Biochemist: The target is an archaeal cysteine methyltransferase: MSANKKQKVKEKVYFFLKKIPKGKVTTYKAIANACNISPRQVGKILSENPYYNVPCHRVVRSDGNVGGFTWEEKQNQKKKITLLKKEGVNIKGKKILNFKQVFLYP

The starting design is a 67-residue minibinder: MSEEELNKYWQIIRELAKRGDSAKVKEYGKEFIRALKAEGVSEDEMYDIAAYHFGKNAKLFRKILKQ

How does it sit?

Structural biologist: The structures and outcomes here are all computed, not measured. Binder residues L6, N7, W10, F32, L36 and I49, from three helices, gather around Y52 in a target loop. The binder has its own Y52, which rests against target C56, H57, K80 and L83. Salt bridges join binder E3 to target K18, binder E45 to target K22, and binder D44 and D48 to target K86.

Biochemist: Does E3R, in the binder's first helix, give the target a stronger partner?

Structural biologist: No, a weaker one is predicted. E3 pairs with target K18 and hydrogen-bonds to target N53. The mutant cannot be placed reliably, but arginine would plausibly repel that lysine.

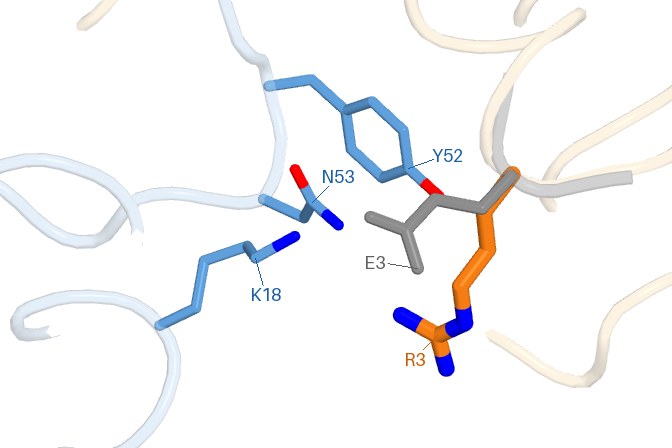
E3R beside target K18, Y52 and N53, with the old side chain gray, the new one orange and target residues blue. In every panel, a dashed line is a polar contact in that particular model; the text follows the consensus of the predictions, so the two can differ.

Biochemist: How does R62N stack up against the starting design?

Structural biologist: Far ahead in predicted binding, so it becomes the current lead. R62, in the fourth helix, has no stable target contact, and asparagine only grazes target K79. The pose shifts, however: binder Y52 leaves target K80 and gains target N53, V54 and P55. The benefit may come from that reseating.

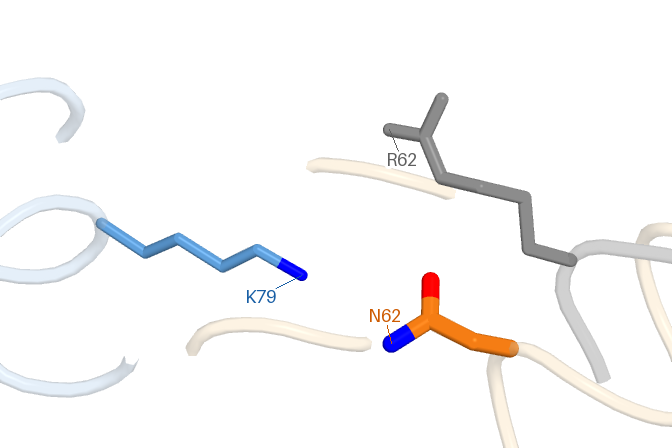
R62N near target K79, with the old binder overlaid on the new pose.

Biochemist: What happens to binding with H53A?

Structural biologist: Predicted binding drops sharply. This binder loop histidine lies against target Y52 and hydrogen-bonds to its backbone. Alanine does neither, and a new hydrogen bond from binder Q11 to the backbone of target P50 evidently cannot compensate.

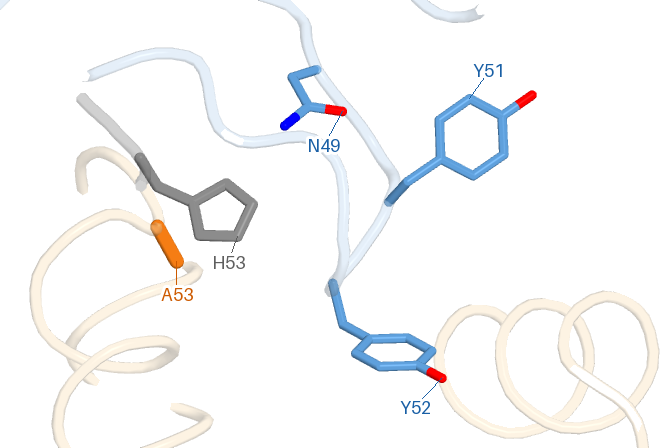
H53A with target N49, Y51 and Y52.

Biochemist: Which direction does binding move with E15A?

Structural biologist: It stays flat in the prediction. Neither side chain at this first-helix position keeps in touch with the target, so there is probably little to lose. The current lead stands.

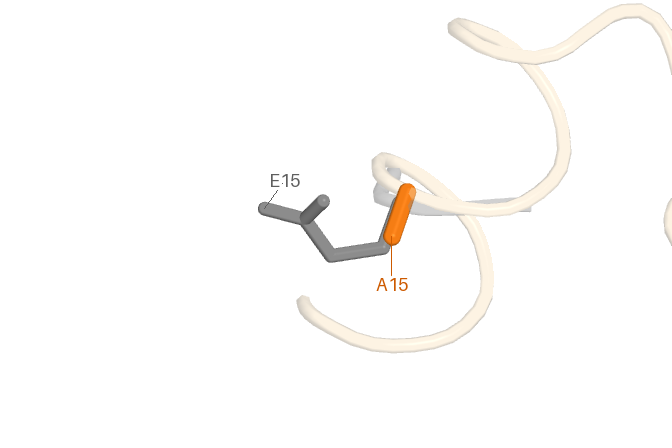
E15A, with no target residue close enough to draw.

Biochemist: Is D44Q favourable or unfavourable?

Structural biologist: Neither; it is modelled as neutral and is not kept. In the current lead, D44 of the third helix merely brushes target K86, as does glutamine, so the charge seems dispensable.

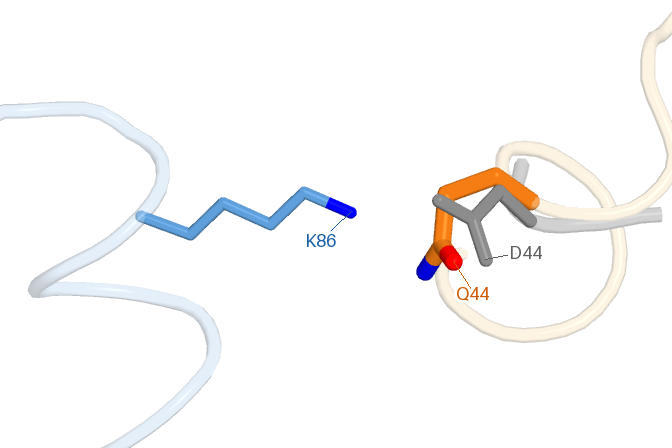
D44Q beside target K86.

Biochemist: Does F54L make a stronger partner than the current lead?

Structural biologist: No, a much weaker one is predicted. Binder loop residue F54 rests on target L46 and C56, while leucine finds no lasting contact. The pose shifts, and binder Y52 loses target N53, V54 and P55 while gaining F69. That rearrangement may matter more than the missing ring itself.

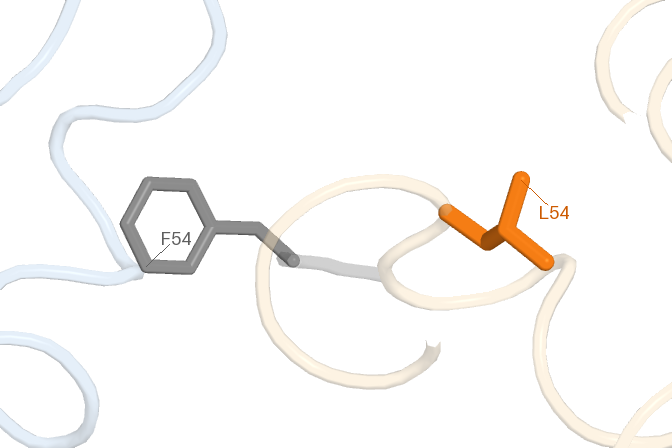
F54L, with the old binder overlaid on the new pose and no target residue near enough to draw.

Biochemist: How does W10F compare with the current lead?

Structural biologist: Far behind on predicted binding. W10, in the first helix, lies against target Y51 and Y52. Phenylalanine keeps both and adds target P50, but the binder moves: its R14 leaves target P50, and its Y52 leaves target N53 and V54. The larger indole may be needed to hold the pose.

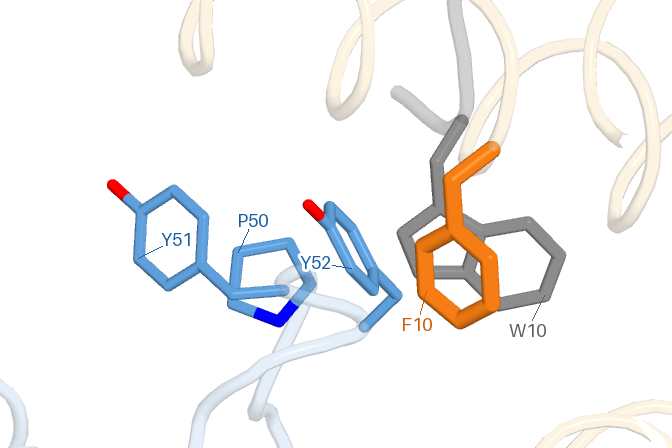
W10F against target P50, Y51 and Y52.

Biochemist: What does D48E do to binding?

Structural biologist: Binding is expected to decrease. D48, in the third helix, touches target L83 and K86 and forms a salt bridge with the latter. Glutamate gives these up to pair with target K22. The charge is unchanged, so the shorter reach seems to be what suits this spot.

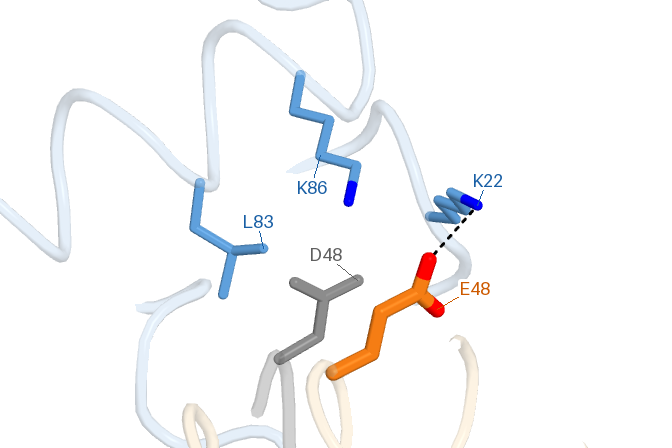
D48E with target K22, L83 and K86.

Biochemist: Which way does binding go with H53R?

Structural biologist: Steeply downward in the prediction. Arginine trades histidine's hold on target Y52 for hydrogen bonds to the backbone of target N49 and Y51, plus contact with target C56. The pose shifts, and binder N7 and Y52 both lose target N53. The long side chain apparently finds new partners at the expense of the existing fit.

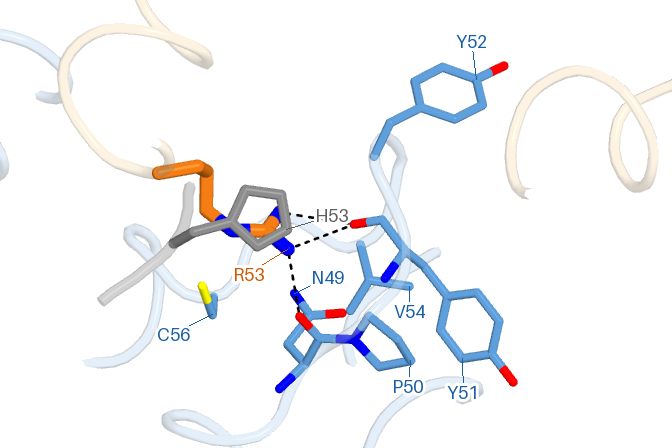
H53R among target N49, P50, Y51, Y52, V54 and C56.

Biochemist: Is L36V favourable or unfavourable?

Structural biologist: Strongly unfavourable, as modelled. Both side chains reach target Y52 from the second helix, but with valine the pose shifts, and binder I49 loses that tyrosine while binder R14 loses target P50. A shorter, beta-branched residue may shape the pocket around the ring less well.

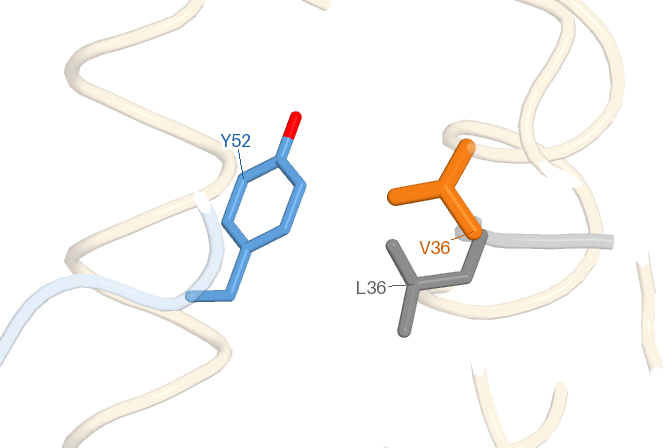
L36V beside target Y52.

Biochemist: Would R14L give the target a stronger partner?

Structural biologist: Yes, a stronger one is predicted, and it joins R62N in the current lead. Arginine and leucine both meet target P50 from the first helix, and binder Q11 now hydrogen-bonds to that proline's backbone. A compact, nonpolar side chain probably suits the proline ring better than a flexible, charged one.

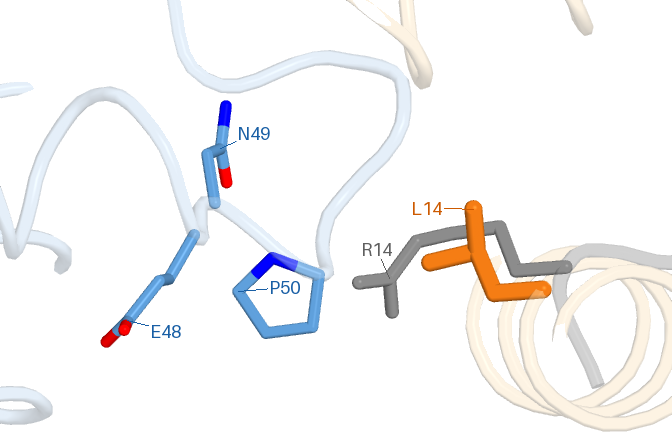
R14L near target E48, N49 and P50.

Biochemist: How does H53Q stack up against this current lead?

Structural biologist: Behind it in predicted binding. Glutamine keeps both the contact with target Y52 and the hydrogen bond to its backbone, though binder Q11 loses its bond to target P50. Preserving histidine's interactions may be why it suffers less than alanine or arginine.

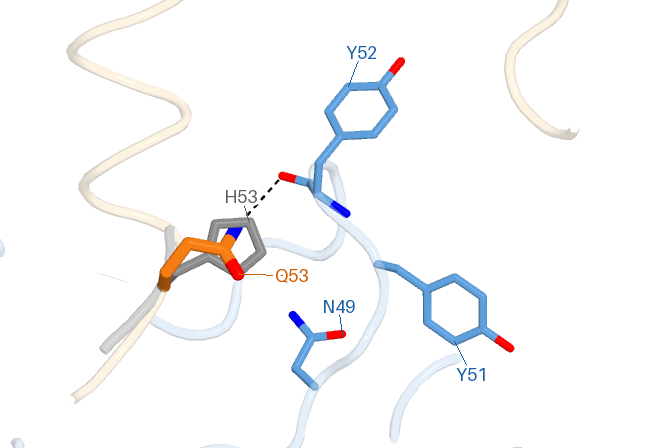
H53Q with target N49, Y51 and Y52.

Biochemist: And what happens to binding with H53D?

Structural biologist: Predicted binding falls a long way. Aspartate loses target Y52 and only skims target L46 and N49. Binder Q11 also loses its bond to target P50, and binder F54 leaves target L46. A short carboxylate seems a poor substitute, lacking both a ring and a hydrogen-bond donor.

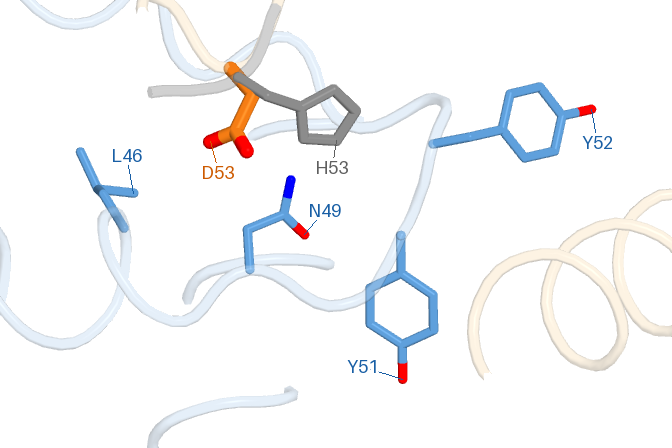
H53D among target L46, N49, Y51 and Y52.

Biochemist: Which direction does binding move with L36W?

Structural biologist: Far downward, by the prediction. Tryptophan touches target Y52 just as leucine does, so the contacts don't explain it. With valine also faring badly, I infer a pocket that is particular about size and shape.

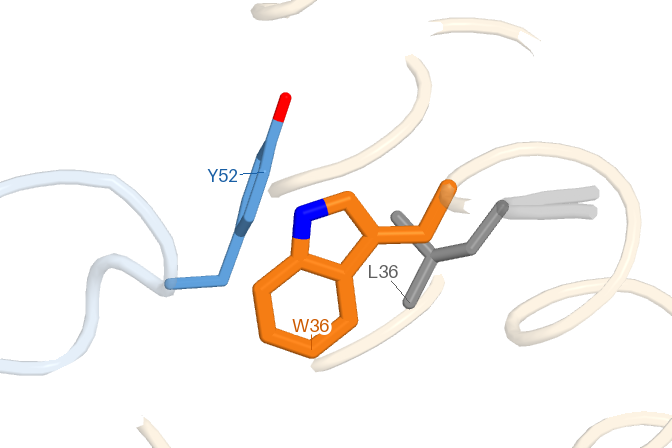
L36W beside target Y52.

Biochemist: Is F54A favourable or unfavourable?

Structural biologist: Neither; predicted binding is about level, and F54 stays. In the current lead, phenylalanine touches target L46, C56, E73 and N76, whereas alanine meets target F69, T70 and W71. The ring therefore seems replaceable. The contacts don't settle why alanine is tolerated when leucine is not, and the two mutants come from different leads.

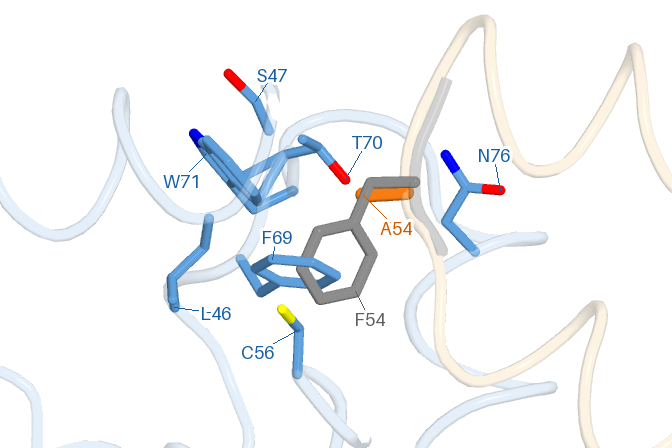
F54A with target L46, S47, C56, F69, T70, W71 and N76.

Biochemist: Does L6I make a stronger partner?

Structural biologist: No, an equivalent one is predicted, so L6 stays. Both isomers contact target Y52 from the first helix, suggesting that this side of the pocket tolerates different branching.

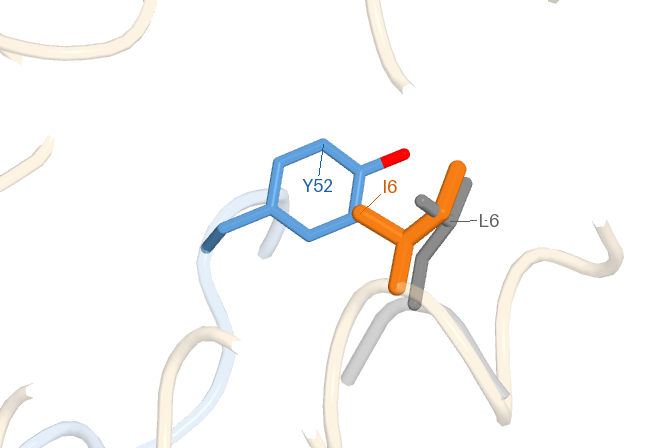
L6I beside target Y52.

Biochemist: How does L14E compare with the current lead?

Structural biologist: Behind it on computed binding. Leucine sits against target P50, whereas glutamate only grazes target N49 and P50, and a salt bridge gained between binder D44 and target K86 does not make up the difference. Leucine beats both charged residues here, which points to a nonpolar preference.

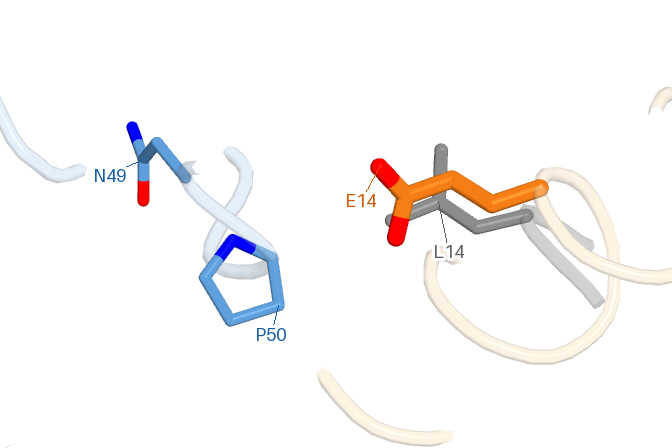
L14E near target N49 and P50.

Biochemist: Which design comes out best overall?

Structural biologist: The one carrying R62N and R14L, which has a confidently modelled interface and is predicted to bind far better than the start: MSEEELNKYWQIILELAKRGDSAKVKEYGKEFIRALKAEGVSEDEMYDIAAYHFGKNAKLFNKILKQ

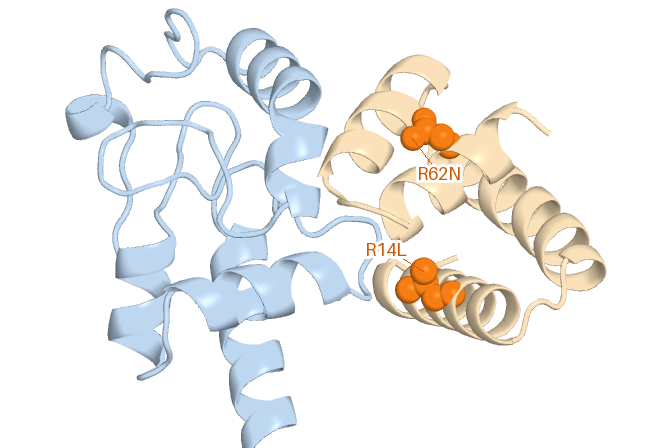
The final complex, with the target pale blue, the binder pale orange and the side chains that differ from the start as orange spheres.

Biochemist: So what does this target want from a binder?

Structural biologist: The predictions favour a close-fitting, largely hydrophobic pocket around target Y52, built from binder L6, N7, W10, F32, L36, I49 and H53. Among the residues tried, they prefer tryptophan at 10, leucine at 36 and histidine at 53, with its backbone hydrogen bond, while 6 accepts leucine or isoleucine. Next to the pocket, they favour nonpolar L14 against target P50.

They also favour acidic E3 facing target K18, short D48 facing target K86, and asparagine over arginine at 62, in a pose that lays binder Y52 along target N53, V54 and P55. Binder positions 15 and 44 look tolerant, and 54 takes phenylalanine or alanine. The changes they disfavour are a positive charge at 3, either charge at 14, a longer acid at 48, leucine at 54, and reshaping the pocket at 10, 36 or 53.